# Mutating a minibinder against NusB

The target is NusB from Alphaproteobacteria, a protein involved in transcription antitermination. Its binding site is mostly helical, with a nonpolar surface bordered by charged and polar side chains. Nothing here is measured in the laboratory: all structures and binding effects are computed predictions.

Target sequence: MAESSNKPFRGPVRANDRKANRRGAARLAAVQALYQMDIAGAGINDVLAEFESHWLGSEVEGEQYLPAEAAFFRDIVSGVVRDQTKIDPVLDTALERGWPLQRIEAILRAVLRAGAYELERRKDVPAKVVVSEYVDIAHAFVERDETGMVNAVLEQLARQYRADEMGPK

Starting binder sequence: MTREEKIKKLRRYARREPDNVYSKLVLAFLDIITGETEPEDAPEIAGVDETYISLAYNFILLILQ

Folding the sequences together gives this model.
Amino acid sequence: MAESSNKPFRGPVRANDRKANRRGAARLAAVQALYQMDIAGAGINDVLAEFESHWLGSEVEGEQYLPAEAAFFRDIVSGVVRDQTKIDPVLDTALERGWPLQRIEAILRAVLRAGAYELERRKDVPAKVVVSEYVDIAHAFVERDETGMVNAVLEQLARQYRADEMGPK
Amino acid sequence: MTREEKIKKLRRYARREPDNVYSKLVLAFLDIITGETEPEDAPEIAGVDETYISLAYNFILLILQ
């Protein structure tokens, strides 16, 4: 009762706006999952099951319609966990020596891990879009200086993983 | 820092870029938490389906701890 499927509850929101917002919400959810695993010690299987139950539970009759955004969320979270031993050293190298990955705020670490994964593995998304999306997420949660750091680190990784998309600095 | 101070801080960050979709999500969820918005009205405000609202809502609650 509390969570009605209110997808059609308002009129003029355009379908493209809803789809773009759903992918953005999936990125935010992935940052949430990584943050939660980092600070609360939640296991990946429990976190993914919890997230997927929200999507499956709200599709009572549209069955068989698992949103592409759920797969996108799952790819990011599981991919970061799978690749973390590679991702973390790359992030440490991109961060300044006095600012190791383990000393920054956990929300920033989650943002950087998700962004790094997407830049390396989701080349269906332009590098500039990936960087701007994760910088926009950071803006909602941290001071301007920290968002500047997110931007600098992810631009450096974009040049590393996506040289063909990036111009001269 | 009290829960209310954390809420004020997050609102300040999100209001810096009001057209930012993540800022809109954070503001909508903070309004639910403070009782200013009903959960069923938040999807229209944020422009996402209800499933993403409930997930992001739990995230904001975790941050406010």

The 65-residue binder initially rests its Phe59 against target Leu28, Val31, Gln32, Tyr35, Ile107 and Phe141. Its first helix and the following loop meet the target between Asp136 and Glu143.

Every mutation is in the binder. Each mutant is compared with the reference, the best design so far, beginning with the starting sequence. Mutations carry forward only when their mutant becomes the reference.

## Arginine 16 to valine, phenylalanine 59 to leucine

Against the reference, the Val16 and Leu59 mutant is predicted to bind far more weakly. It cannot be placed reliably on the target, so only the old contacts offer clues. Binder Arg16 hydrogen-bonds to the backbone of target His139 and Val142, which a valine side chain cannot do. Leucine may also cover less nonpolar surface than phenylalanine.

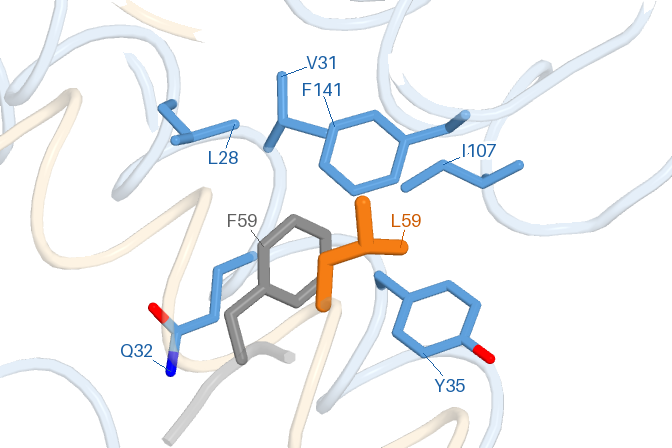
Phenylalanine 59 to leucine, overlaid on the reference pose, with the old side chain gray, the new one orange and target residues including Leu28, Tyr35 and Phe141 blue. The close-ups each come from a single predicted structure, whose polar contacts are dashed; the text counts only contacts that most of the models share.

## Glutamate 44 to valine, glutamate 50 to lysine

Computationally, the binder carrying Val44 and Lys50 binds comparably to the reference. Position 44, in the third helix, gives up its packing against target Phe9. Position 50, in the fourth, goes from having no stable partner to grazing target Glu61. Neither of the binder's original glutamates seems to contribute much.

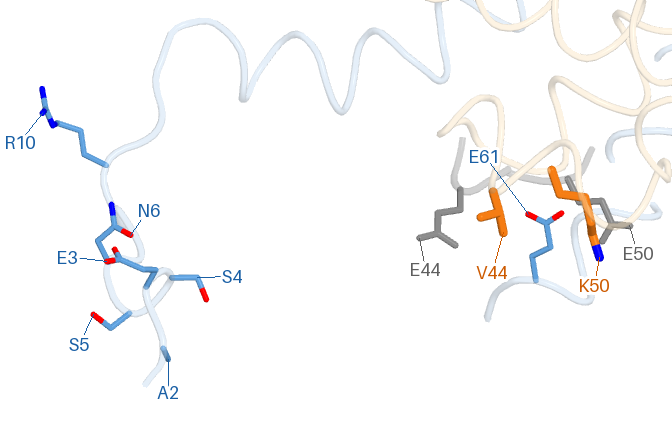
Glutamate 44 to valine and glutamate 50 to lysine, with target residues including Arg10 and Glu61.

## Asparagine 20 to arginine, glutamate 50 to asparagine

With Arg20 and Asn50, the binder is expected to bind far less avidly. Its loop residue Asn20 hydrogen-bonds to the backbone of target Asp136; arginine instead forms a salt bridge with that aspartate and leans on target His139. Position 50 remains unengaged, so the likelier cause is that the salt bridge poorly replaces a well-placed backbone bond.

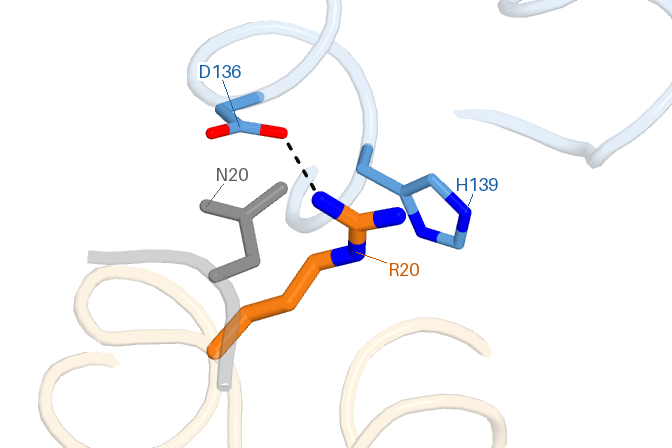
Asparagine 20 to arginine, beside target Asp136 and His139.

## Proline 43 to aspartate, glutamate 50 to proline

In silico, Asp43 and Pro50 should leave affinity about unchanged. Neither holds a lasting target contact. Target Phe9 loses both a faint touch from binder Pro43 and packing from binder Glu44, again suggesting that this contact is dispensable.

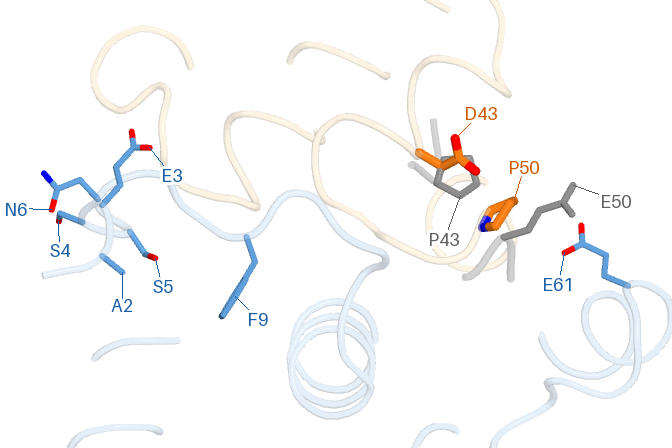
Proline 43 to aspartate and glutamate 50 to proline, with target residues including Phe9 and Glu61.

## Threonine 51 to serine, tyrosine 52 to lysine

Set against the reference, the Ser51 and Lys52 mutant has weaker predicted binding. In the fourth helix, threonine lies against target His54 and Trp55, whereas serine keeps only the histidine and bonds to its backbone. Lysine leaves tyrosine's place on target Ala25 to reach target Trp55 and form a salt bridge with target Glu69. The new polar contacts apparently fail to repay the lost packing.

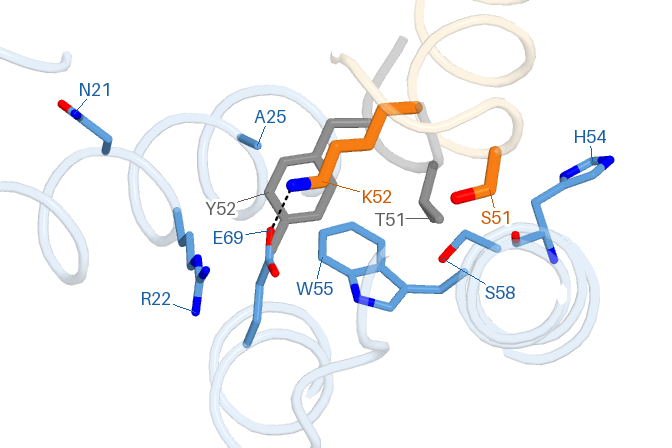
Threonine 51 to serine and tyrosine 52 to lysine, with target Ala25, His54, Trp55 and Glu69.

## Leucine 10 to asparagine, glutamate 17 to leucine

In computed binding, the mutant carrying Asn10 and Leu17 compares very unfavorably with the reference. Binder Leu10, in the first helix, packs against target Phe141, which asparagine only skims. In the loop, leucine removes glutamate's like-charge approach to target Asp136 but also its hydrogen bond to target His139. Either loss may outweigh any relief from repulsion.

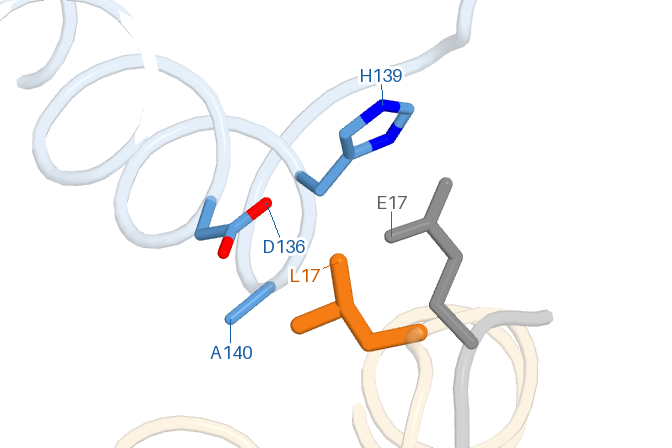
Glutamate 17 to leucine, near target Asp136, His139 and Ala140.

## Leucine 25 to alanine, leucine 55 to isoleucine

With Ala25 and Ile55, the binder is predicted to bind more avidly, and this mutant becomes the reference. Binder Leu55 lies against target Phe51 and His54, its backbone bonded to target Gln32. Isoleucine instead settles onto target Ala25, Leu28, Ala29 and Trp55, a nonpolar patch that may suit its branching near the backbone. Binder position 25 loses only a glancing contact with target Leu28.

Elsewhere, binder Tyr52 gains a hydrogen bond to the backbone of target Asn21, and binder Ile63 reaches target Ile107. The fourth helix may sit better, though neither mutation can be credited alone.

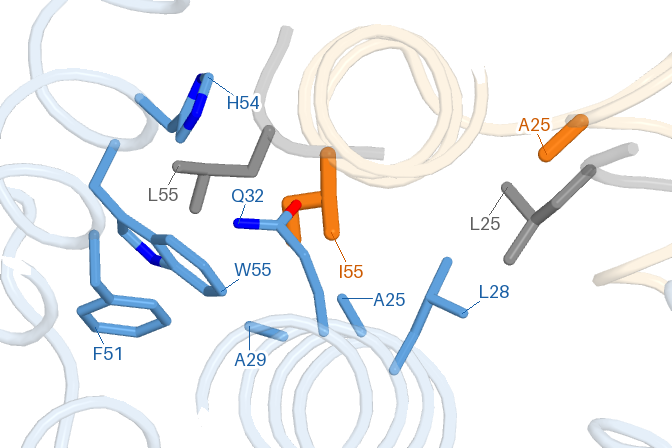
Leucine 25 to alanine and leucine 55 to isoleucine, with target Ala25, Leu28, Ala29, His54 and Trp55.

## Tyrosine 52 to isoleucine, isoleucine 55 to tyrosine

In silico, Ile52 and Tyr55 should lower affinity. Position 52 still touches target Ala25 but loses its hydrogen bonds to the target backbone at Asn21 and Ala25. Position 55 trades target Leu28 for Phe51, and binder Tyr22 loses a bond to the backbone of target Gly24. The swap preserves composition, so the placement of the ring appears to matter.

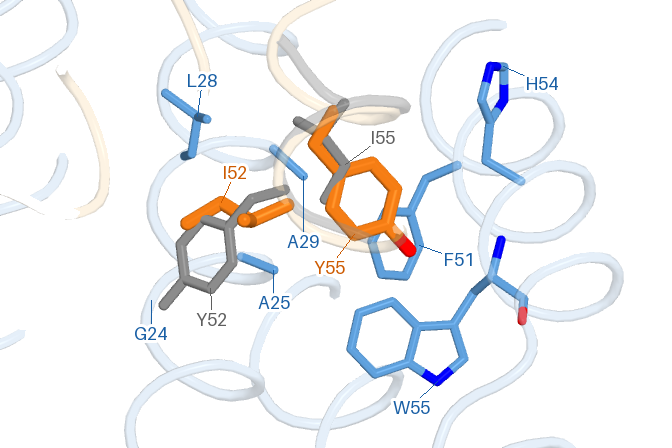
Tyrosine 52 to isoleucine and isoleucine 55 to tyrosine, with target Ala25, Leu28, Phe51 and Trp55.

## Asparagine 20 to histidine, isoleucine 55 to glutamate

Relative to the reference, the His20 and Glu55 mutant binds far more weakly in the model. Histidine meets target Asp136 and His139 without asparagine's backbone bond. Glutamate hydrogen-bonds to target His54 but loses isoleucine's packing with target Ala25 and Trp55. It also brings a charge against nonpolar target Leu28 and Ala29, where shedding water is probably costly.

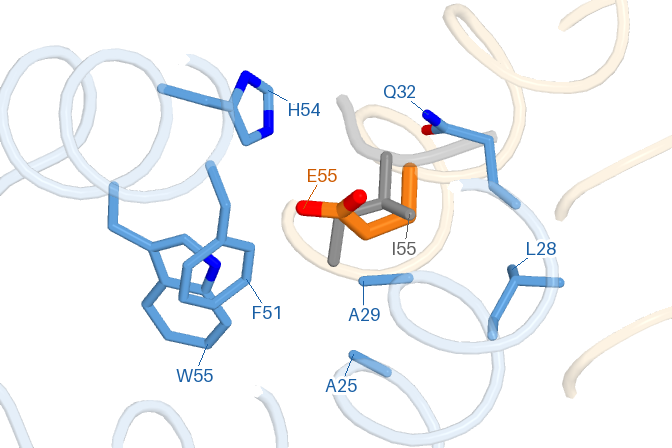
Isoleucine 55 to glutamate, with target Leu28, Ala29, His54 and Trp55.

## Arginine 16 to glutamine, asparagine 58 to histidine

Computationally, the binder carrying Gln16 and His58 binds about as well as the reference. Glutamine keeps the bonds to the target backbone at His139 and Val142, and replaces a like-charge encounter with target Arg144 with hydrogen bonding. Position 58 retains its bond to target Glu50, loses that to target His54 and packs against target Phe51. Binder Arg12 and Tyr13 lose their polar links to target Glu143, so gains and losses may cancel.

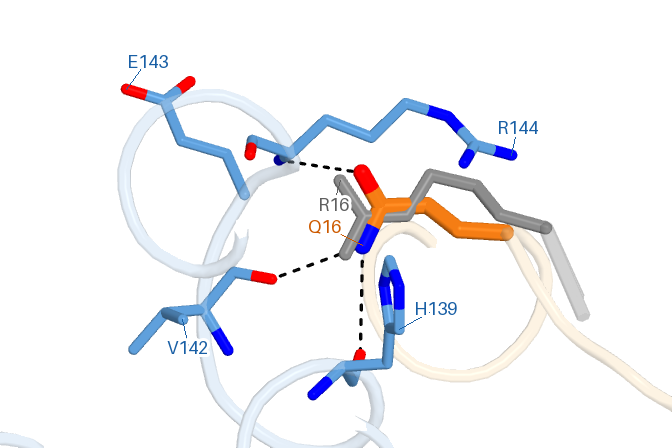
Arginine 16 to glutamine, beside target His139, Val142, Glu143 and Arg144.

## Tyrosine 22 to arginine, tyrosine 52 to arginine

With Arg22 and Arg52, the binder is expected to hold the target far less avidly. No dependable complex emerges. In the reference, binder Tyr22 extends from the second helix across target Gly24, Leu28, Asp136 and Ile137 and hydrogen-bonds to target Glu133, while binder Tyr52 covers target Asn21, Gly24 and Ala25. Flexible, charged arginines probably cannot reproduce the fit of these rings.

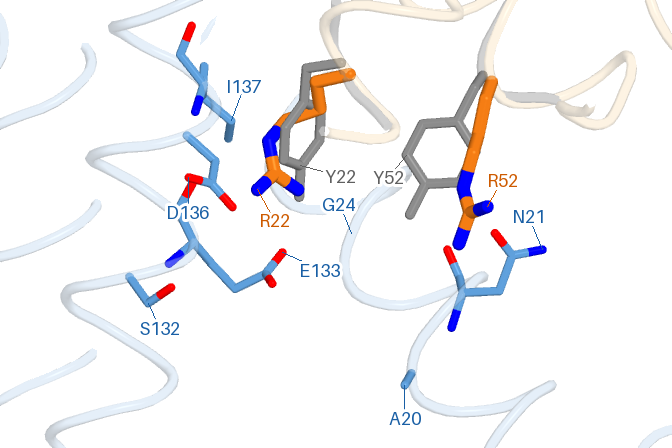
Tyrosine 22 to arginine and tyrosine 52 to arginine, overlaid on the reference pose near target Asn21, Gly24, Glu133 and Ile137.

## Arginine 16 to leucine, phenylalanine 59 to glutamine

In silico, Leu16 and Gln59 should sharply lower affinity. Leucine loses arginine's bonds to the target backbone and merely brushes target Arg144. Glutamine still reaches target Gln32, Ile107 and Phe141, but no longer Leu28, Val31 or Tyr35. A polar amide seems a poor substitute for a ring on this surface, although both mutations may contribute.

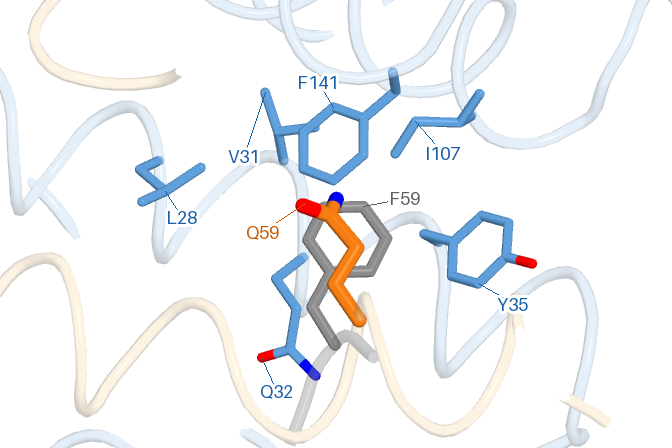
Phenylalanine 59 to glutamine, among target Leu28, Val31, Gln32, Tyr35, Ile107 and Phe141.

## Asparagine 20 to leucine, phenylalanine 59 to arginine

Compared with the reference, the Leu20 and Arg59 mutant has much weaker predicted binding. Its placement is too uncertain to reveal new contacts. Leucine's side chain cannot bond to the backbone of target Asp136, and arginine would put a charge on the largely nonpolar surface that phenylalanine covers. Either could explain the result.

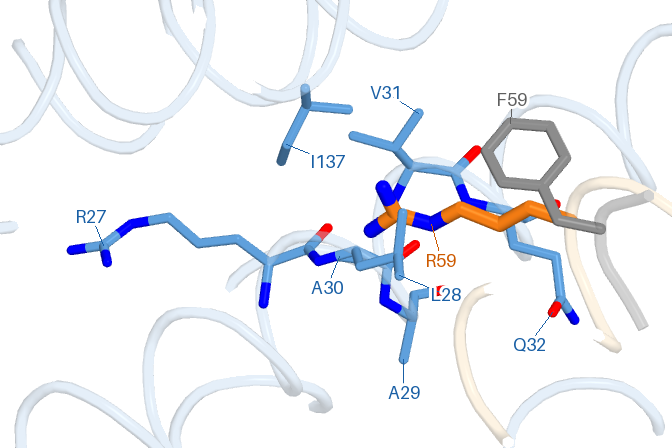
Phenylalanine 59 to arginine, overlaid on the reference pose near target Leu28, Val31, Gln32 and Ile137.

## Asparagine 20 to tyrosine, tyrosine 52 to asparagine

The binder carrying Tyr20 and Asn52 is computed to bind far less favorably than the reference. It too lacks a trustworthy bound structure. Tyrosine may be too bulky for asparagine's place at target Asp136, while asparagine may be too short to reproduce tyrosine's bonds to the target backbone at Asn21 and Ala25.

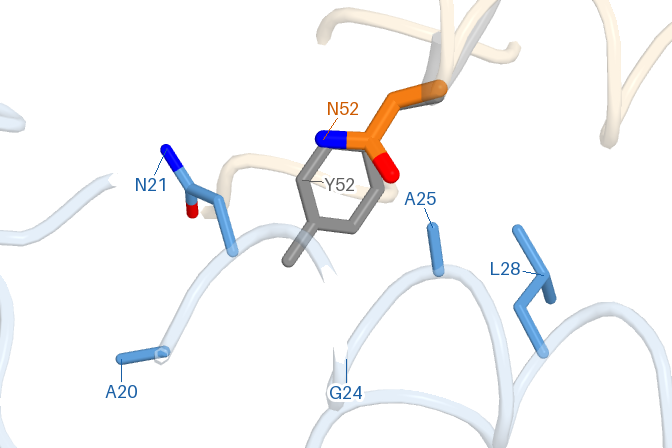
Tyrosine 52 to asparagine, with target Asn21, Gly24, Ala25 and Leu28.

## Arginine 16 to glutamate, aspartate 49 to histidine

With Glu16 and His49, the modelled binder may well bind just as before. Glutamate gives up arginine's backbone bonds and only grazes target Arg144, while loop position 49 loses a faint contact with target Asn21. Binder Arg16 thus looks replaceable despite its hydrogen bonds. This points to position 59 as the likelier source of the large losses when the two change together.

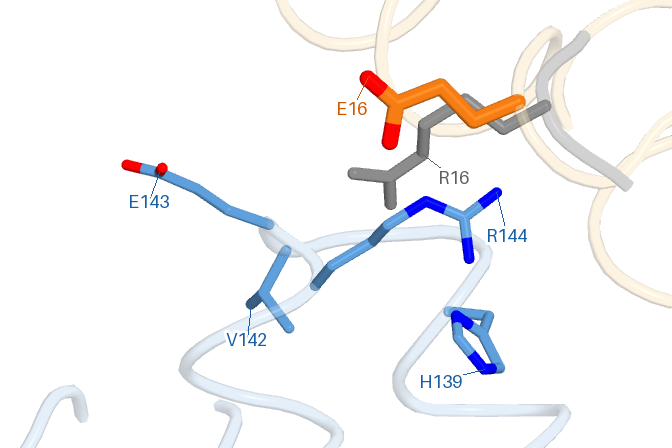
Arginine 16 to glutamate, with target His139, Val142, Glu143 and Arg144.

## Threonine 51 to alanine, isoleucine 55 to valine

In silico, Ala51 and Val55 should raise affinity, and both enter the reference alongside binder Ala25. Alanine keeps threonine's contact with target Trp55 and adds target Arg22. Valine retains target Leu28, Ala29 and Trp55 but loses target Ala25. Binder Tyr52 gains a bond to the backbone of target Gly24. Smaller side chains may let the helix settle closer, though their separate effects are unknown.

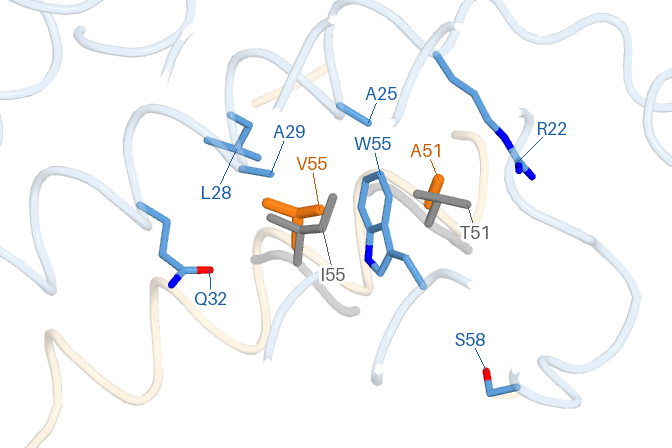
Threonine 51 to alanine and isoleucine 55 to valine, with target Arg22, Leu28, Ala29 and Trp55.

## Glutamate 17 to asparagine, glutamate 50 to proline

Against the reference, the Asn17 and Pro50 mutant is predicted to bind far more weakly. The binder docks differently: position 17 leaves target His139, bonds to the target backbone at Asn21 and Arg22, and touches target Ala25. Proline removes a like-charge approach to target Glu63 and finds no partner. Its tolerance in an earlier mutant casts suspicion on position 17, although the reference has since changed.

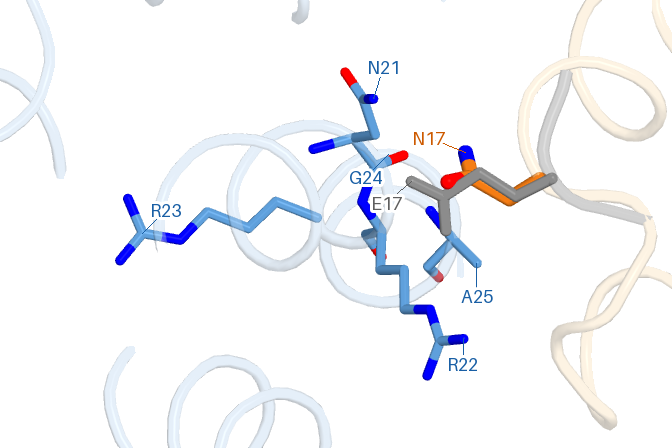
Glutamate 17 to asparagine, with the reference binder overlaid on the new pose near target Asn21, Arg22 and Ala25.

## Phenylalanine 29 to alanine, valine 55 to isoleucine

Computationally, the binder carrying Ala29 and Ile55 binds more favorably than the reference and replaces it. Isoleucine regains target Ala25 and keeps target Leu28 and Ala29, but leaves target Trp55. Binder Tyr52 loses its bond to target Gly24. Binder position 29, in the second helix, has no persistent target contact before or after. The contacts do not clearly explain the gain.

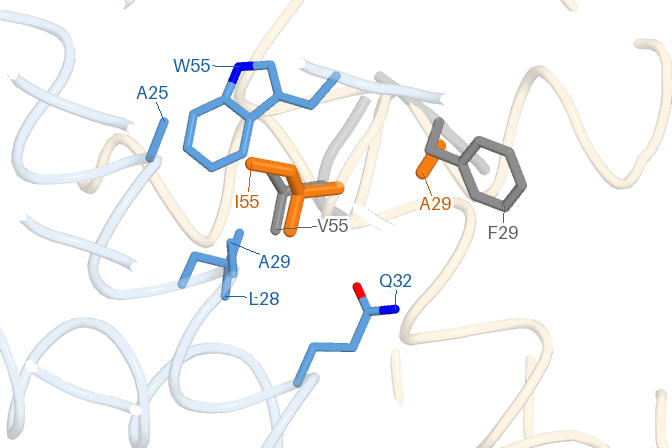
Phenylalanine 29 to alanine and valine 55 to isoleucine, with target Ala25, Leu28, Ala29 and Trp55.

## The resulting design

This last reference is the best design overall, with far better predicted binding than the start. It carries leucine 25 to alanine, phenylalanine 29 to alanine, threonine 51 to alanine and leucine 55 to isoleucine.

Final binder sequence: MTREEKIKKLRRYARREPDNVYSKAVLAALDIITGETEPEDAPEIAGVDEAYISIAYNFILLILQ

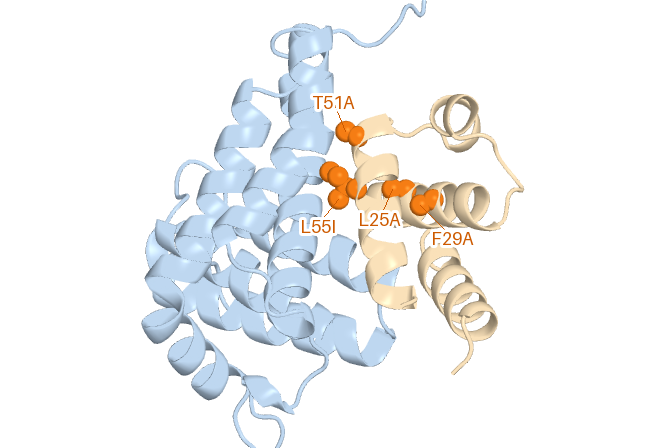
The final complex, with the target pale blue, the binder pale orange and side chains that differ from the start as orange spheres.

## What NusB wants from a binder

Because the mutations come in pairs, preferences at single positions are inferences. The predictions favor a nonpolar center, with binder Phe59 on the surface around target Leu28, Val31, Tyr35 and Phe141, and binder Leu10 also against that phenylalanine. At binder position 55, they favor isoleucine or valine against target Leu28 and Ala29. Alanines at binder positions 25, 29 and 51 accompany the gains, always together with a change at 55.

Around this center, the predictions favor binder Tyr22 and Tyr52, which combine ring packing with bonds to the target backbone. They also favor keeping binder Asn20 at target Asp136 and binder Glu17 at target His139. Binder positions 16, 43, 44, 49, 50 and 58 each accept at least one substitution with little predicted effect.

The changes to avoid, by these predictions, are a smaller or polar side chain at binder position 59, a charge or bulky ring at 55, the loss of either interface tyrosine at 22 or 52, and the exchange of binder Asn20's backbone hydrogen bond for extra bulk or a salt bridge.